# Substitutions in a minibinder against ribosomal protein uL23

A leucine ends the chain of large ribosomal subunit protein uL23 from Caldivirga maquilingensis, offering a binder both a hydrophobic side chain and polar backbone atoms. We examined a 91-residue, three-helix minibinder modelled against this site. All structures were computed, and effects on binding were judged from those predictions rather than measured.

Target sequence: MSTQPIITRFVLTEKAIRLAEKENTLTIVVPRSVNKKVIKDYVEKAYKVKVIDVRTLITMEGEKKAYVRLSSENNAIELLTNLGLL

Starting binder: GKLSKKEFEALKEFARQARAETRGTVQIIRSLSSIEAQKRLARKVIKGSKNNKTRIENALKEAGSPEAIKLLETKRELAEERMAALRKLLQ

Backbone model:
């Protein structure tokens, strides 16, 4: 794995946006080989936030989706807007 | 000093990118299934834009170079345009 970003994409469906609003949680797609610790470390360093929980699953399409919950000190919607995604 | 031609063209490219981001944000908000959801998200995004505008205005009070001032003025103008576009979603 190179030093390049591990996030393949941010998911911005209505469900993902609701999770960001209601649960302070980012929804991202990562390579299948990337584990929860790598996701947490990357997100914290790349975006200067505190991650309190990471959950992963493999979708029907075979992608690894991650739900990254941020500490209440951070705001997921604000992060998405600062990244130019929202 | 006045901006060079290269600096001016870079500001124009920055503005084009910022406007594209605003259009993308509007499209995402409009894709939500209900007007209530659209307005709720629009209000949250507007709040972030207001906070950003305040930071820009404070930075302008401290800016010392013509280049920094012009960049911040451009950012302020774009923040106002973004908020205007988002406020239309609340009408």

At the start, binder Thr25 and Arg82 hydrogen-bonded to the backbone of that leucine, target Leu86. Each mutant was built on the running best, initially the starting binder, and compared with it. Substitutions always refer to the binder; note that both chains have a Glu21.

## Glu21Thr and Leu32Ile

Binder Glu21 grazed target Gly84, and Leu32 rested against target Glu14. The pair rendered the binder far less potent in predicted binding. Thr21 lay against Gly84 and Ile32 still met Glu14, so the contacts did not explain the loss.

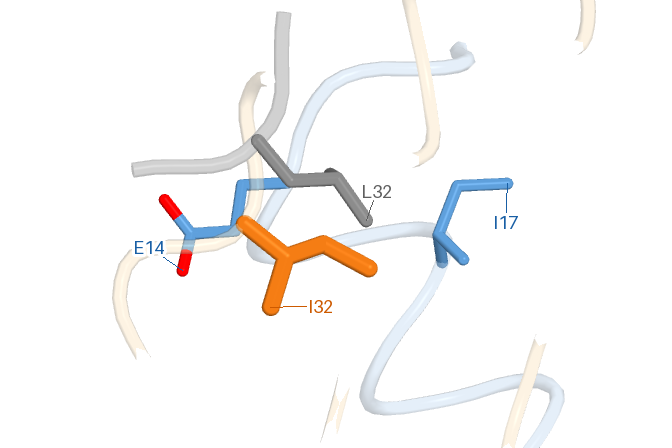
Leu32Ile, with the old side chain gray, the new one orange, and target Glu14 and Ile17 blue. Here and below, any dashes link polar atoms that lie close in one sampled model; a bond that most other predictions lack is treated as absent in the text.

## Ser33Asn

Ser33, in a binder loop, hydrogen-bonded to target Glu14 through both backbone and side chain. With Ser33Asn, the modelled complex seemed much more loosely bound. The mutant could not be placed reliably, suggesting that the small hydroxyl suited Glu14 better than a longer amide.

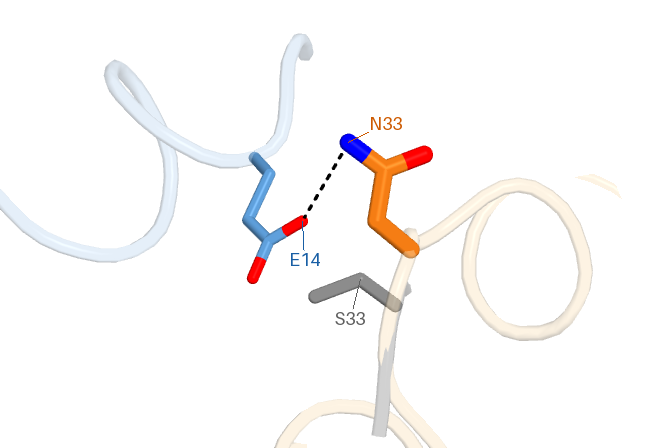
Ser33Asn beside target Glu14.

## Glu21Tyr

Binder Glu21, in helix 1, only brushed target Gly84. The tyrosine mutant's predicted grip was looser than before. Tyr21 hydrogen-bonded to the backbone of target Thr81 and leaned on Gly84 and Leu86, added contacts that left the decline unexplained.

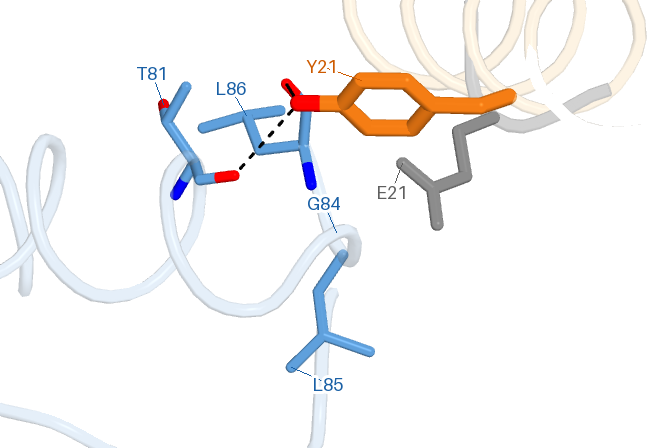
Glu21Tyr with target Thr81, Gly84, Leu85 and Leu86.

## Glu73Lys and Lys75Glu

Neither helix 3 residue had a lasting target contact. In computed binding, the advantage went to the running best by a wide margin. No dependable arrangement emerged; the charge reversals may have disturbed the binder's own helices.

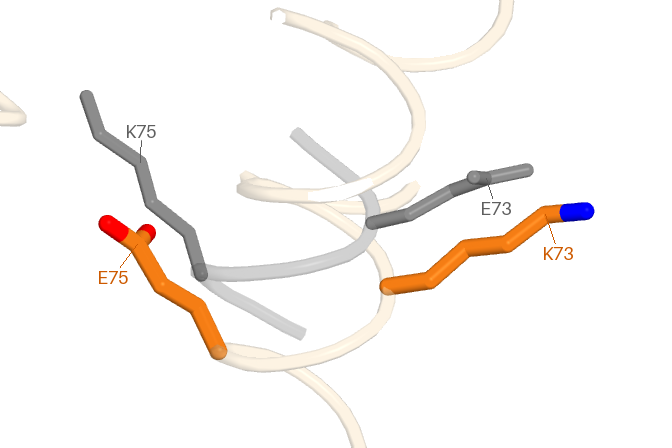
Glu73Lys and Lys75Glu, laid onto the earlier design's pose.

## Leu32His and Arg82Asp

Leu32 touched target Glu14, while Arg82 in helix 3 bonded to target Leu86. These substitutions were predicted to weaken binding greatly. The binder's placement became uncertain. Aspartate might be repelled by the target's terminal carboxylate, although histidine could also have contributed.

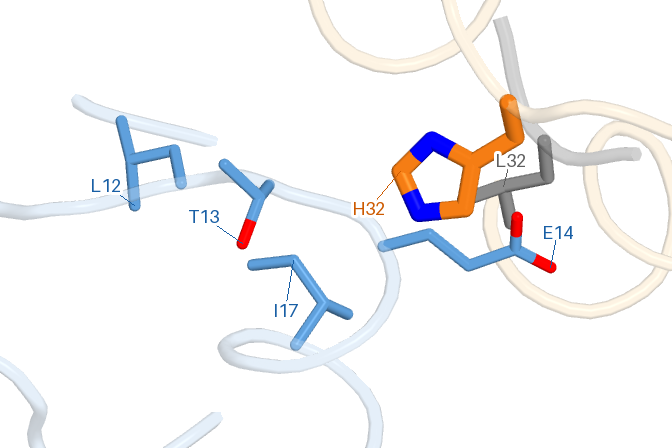
Leu32His with target Leu12, Thr13, Glu14 and Ile17.

## Ile28Phe and Arg82Phe

Ile28 in helix 1 lay against target Ile17 and Leu86, whose backbone Arg82 held. The pair severely impaired modelled binding, and no trustworthy complex resulted. Phenylalanine cannot supply arginine's hydrogen bond, a plausible cause that was not tested alone.

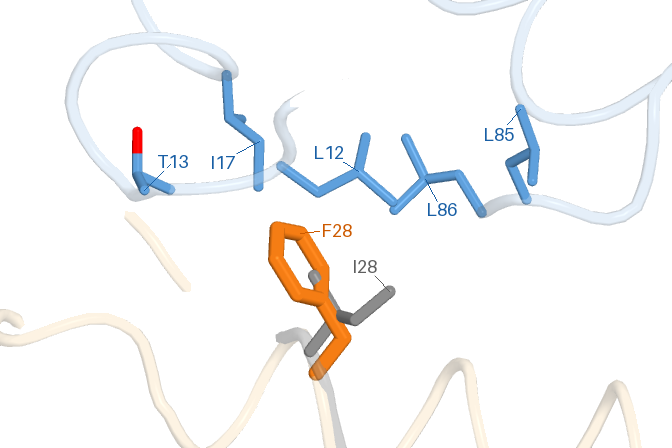
Ile28Phe, laid onto the earlier design's pose, with target Leu12, Ile17 and Leu86.

## Ser34Thr and Ser49Val

Neither Ser34 in the loop nor Ser49 in helix 2 consistently reached the target. The substitutions rendered the binder far more potent in predicted binding, and both were carried forward. Val49 just reached target Thr81, while Thr34 still had no steady partner. The branched side chains may have firmed up the binder, but neither could be credited alone.

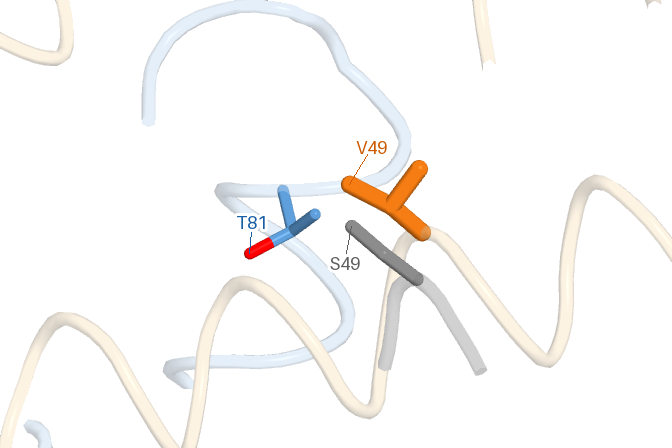
Ser49Val beside target Thr81.

## Asn52Gln

Asn52 in helix 2 had no stable target partner. With glutamine, the modelled complex seemed more tightly bound, and this mutant became the running best. Gln52 hydrogen-bonded to target Asn82, probably because an extra methylene brought its amide within reach. Binder Glu21 also settled against target Gly84.

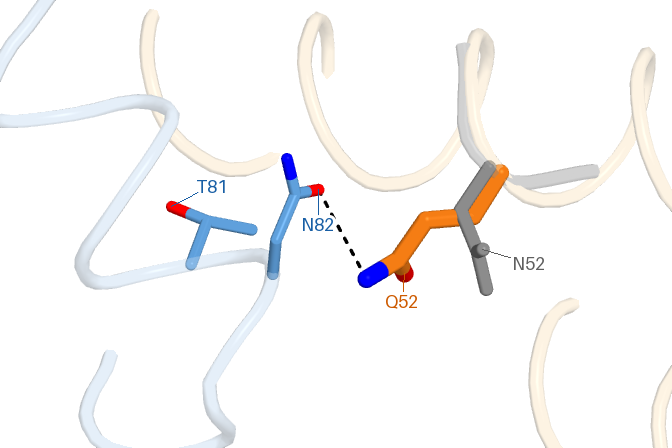
Asn52Gln with target Thr81 and Asn82.

## Ser33Asp and Lys44Asn

Ser33 bonded to target Glu14, and Lys44 in helix 2 formed a salt bridge with target Glu21. The mutant's computed grip was looser. Asp33 kept the backbone bond but set a negative charge beside Glu14, a likely penalty. Asn44 traded the bridge for a hydrogen bond, and binder Gln52 gained one to the backbone of target Thr81.

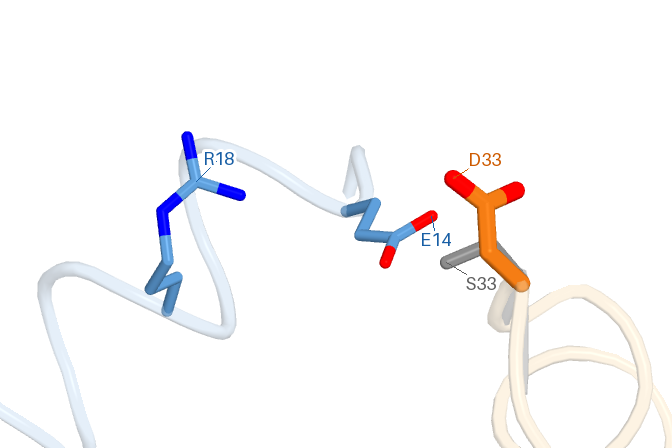
Ser33Asp with target Glu14 and Arg18.

## Lys53Phe and Ala79His

Lys53 in helix 2 and Ala79 in helix 3 lacked persistent target contacts. Predicted binding favored the running best. Neither replacement engaged the target, so the interface offered no explanation.

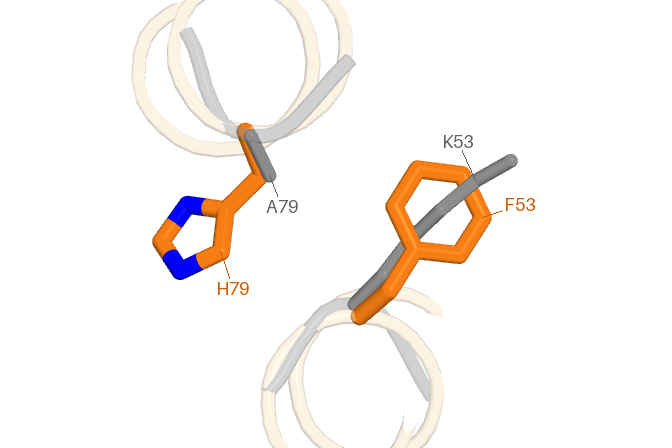
Lys53Phe and Ala79His, with no target residue close enough to draw.

## Glu21Pro and Arg23Ala

Binder Glu21 rested on target Gly84, whereas Arg23 had no regular target partner. The pair was predicted to weaken binding sharply. Neither new residue held a target contact, though binder Ile28 and Leu32 gained contact with target Ile17. Proline, lacking a backbone NH, may have distorted helix 1.

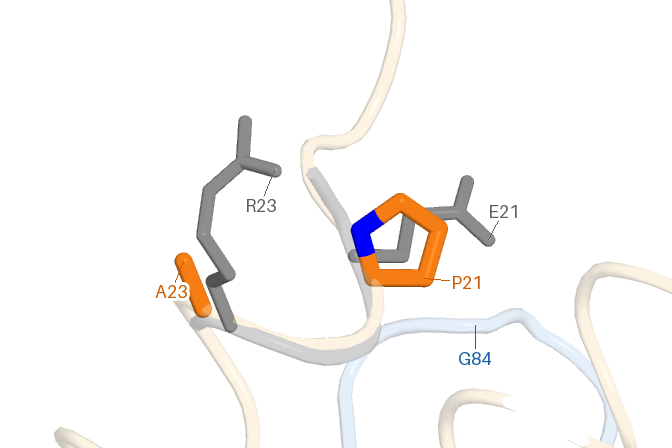
Glu21Pro and Arg23Ala with target Gly84.

## Ile35Glu

Ile35, early in helix 2, made no sustained target contact. Glutamate hardly moved computed binding and was not kept. It too stayed out of the interface, which probably explained the tolerance.

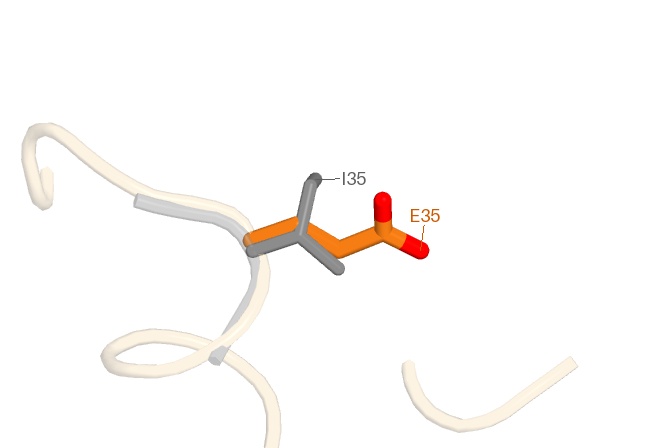
Ile35Glu, with no target residue close enough to draw.

## Glu21Arg and Gln52Glu

Binder Glu21 touched target Gly84, and Gln52 bonded to target Asn82. The pair rendered the binder much less potent in predicted binding. Arg21 kept Gly84 and bonded to the backbone of target Thr81, but Glu52 disengaged and binder Asn51 lost its hydrogen bond to target Glu78. That acidic residue may have repelled the new carboxylate.

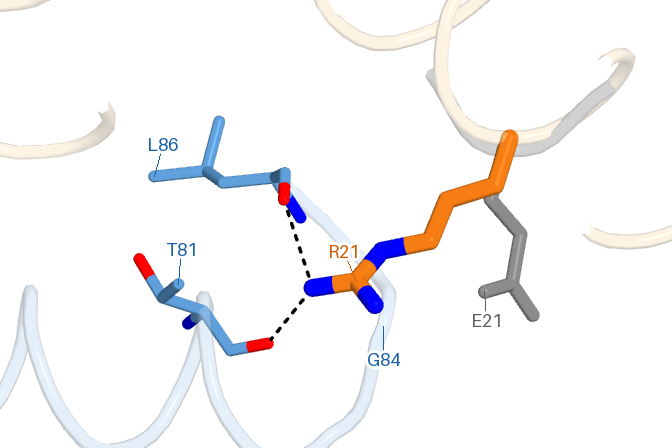
Glu21Arg with target Thr81, Gly84 and Leu86.

## Leu32Lys and Gly48Met

Leu32 lay against target Glu14, and Gly48 in helix 2 skimmed target Thr81 and Asn82. With both replaced, the modelled complex seemed far more loosely bound. Lys32 left Glu14 for a salt bridge with target Glu21, Met48 pressed on target Ile77, Glu78 and Thr81, and binder Asn51 lost its bond to Glu78. A shifted loop or crowding by methionine could have been responsible.

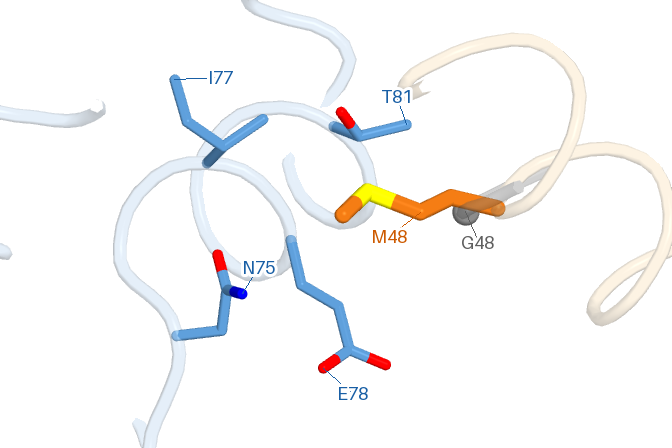
Gly48Met with target Asn75, Ile77, Glu78 and Thr81.

## Gly48Ala and Arg82Lys

Gly48 scarcely met target Thr81 and Asn82, while Arg82 bonded to the backbone of target Leu86. The mutant's predicted grip was tighter, and it became the running best. Ala48 nestled against target Glu78 and Thr81, and Lys82 preserved the bond. A methyl group may have filled a small gap and steadied the helix, though the substitutions were not separated.

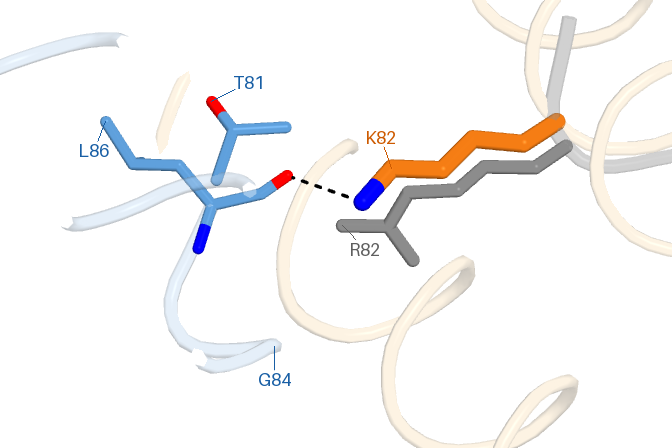
Arg82Lys with target Thr81, Gly84 and Leu86.

## Lys44Leu

Lys44 lay along target Glu21 and paired with its charge. In computed binding, the mutant roughly tied with the running best, which was retained. Leu44 touched target Glu21 and Ile77, so hydrophobic contact perhaps offset the lost salt bridge.

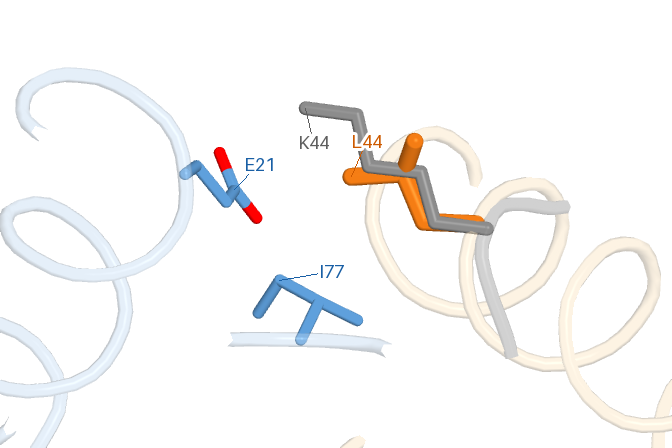
Lys44Leu with target Glu21 and Ile77.

## Ile28Tyr and Lys44Arg

Ile28 now contacted target Leu12 and Leu86, and Lys44 bridged to target Glu21. The pair was predicted to leave binding about unchanged and was not kept. Tyr28 added contact with target Ile17 and a bond to the Leu12 backbone; Arg44 kept the bridge and reached target Ile77. The site apparently accommodated the larger residues without net benefit.

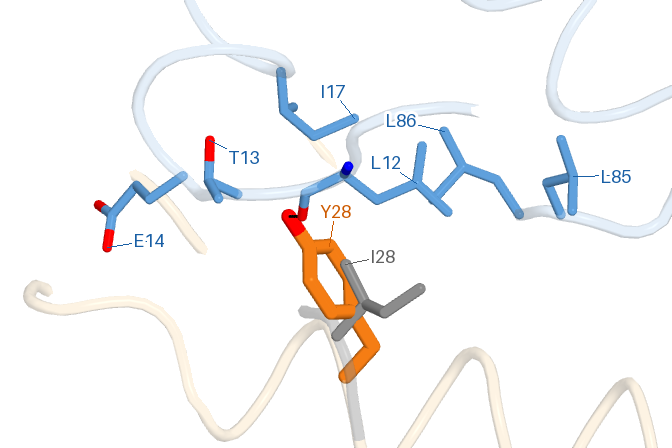
Ile28Tyr with target Leu12, Ile17 and Leu86.

## Leu41Phe

Leu41 in helix 2 sat against target Ile17 and Ile77. Phenylalanine impaired modelled binding. The ring kept both partners and reached target Leu86, but binder Val45 lost Leu86 while other neighbors gained contacts. The extra bulk probably rearranged an already snug patch.

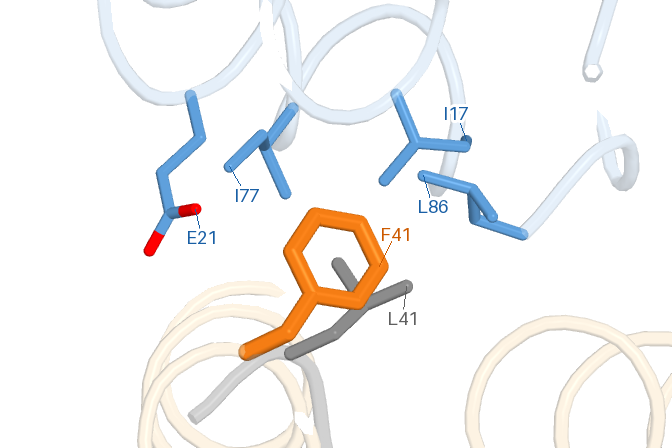
Leu41Phe with target Ile17, Glu21, Ile77 and Leu86.

## Glu21Arg and Lys44Leu

Binder Glu21 touched target Gly84, and Lys44 paired with target Glu21. The substitutions rendered the binder neither clearly more nor less potent in predicted binding, and were not kept. Arg21 stayed on Gly84, Leu44 met target Glu21 and Ile77, and binder Ile28 lost target Leu12. Since Lys44Leu alone was also neutral, arginine seemed tolerated, pointing to Gln52Glu as the likelier cause of the earlier loss.

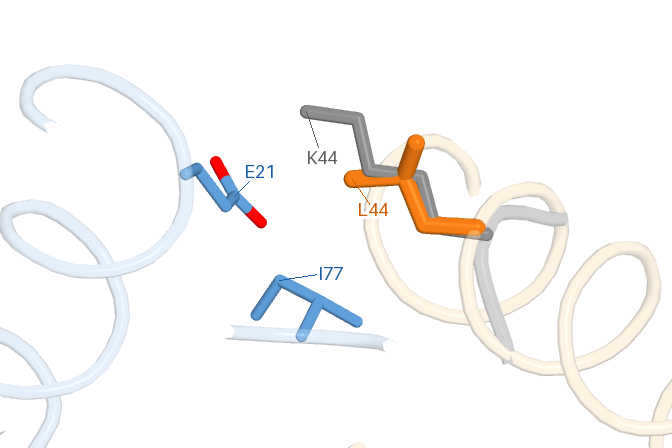
Lys44Leu in the double mutant, with target Glu21 and Ile77.

## What this target wants from a binder

The best design carried Ser34Thr, Gly48Ala, Ser49Val, Asn52Gln and Arg82Lys. Its interface was modelled with confidence, and its predicted binding was far better than the starting binder's.

Final binder: GKLSKKEFEALKEFARQARAETRGTVQIIRSLSTIEAQKRLARKVIKAVKNQKTRIENALKEAGSPEAIKLLETKRELAEEKMAALRKLLQ

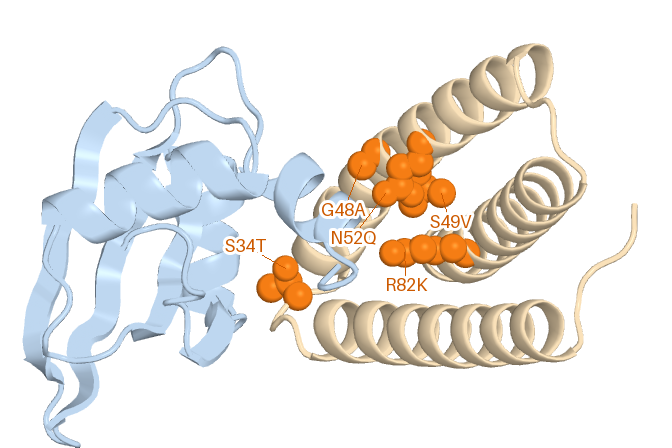
The final complex, with the target pale blue, the binder pale orange and side chains that differ from the start as orange spheres.

The predictions favored holding target Leu86 in two ways: hydrogen bonds to its backbone from binder Thr25 and a basic residue at 82, and hydrophobic contact from binder Ile28 and Val45. Binder Leu41 covered target Ile17 and Ile77, while target Glu14 was best served by binder Leu32 and Ser33.

Along helix 2, they favored a small side chain at 48 and a neutral amide at 52 long enough to reach target Asn82. Binder Asn51 and Arg55 engaged target Glu78, and binder Arg40 and Lys44 paired with target Glu21, although position 44 also accepted leucine. Binder Thr34 and Val49 together brought the largest predicted gain despite little direct contact.

The predictions argued against aromatic bulk at binder positions 21 and 41 and asparagine at 33. Less certainly, because the evidence came from double mutants, they disfavored acids at 33, 52 and 82, phenylalanine at 82, proline at 21, methionine at 48 and replacing Leu32. Extra contacts alone did not ensure better predicted binding, and substitutions away from the interface were not always harmless.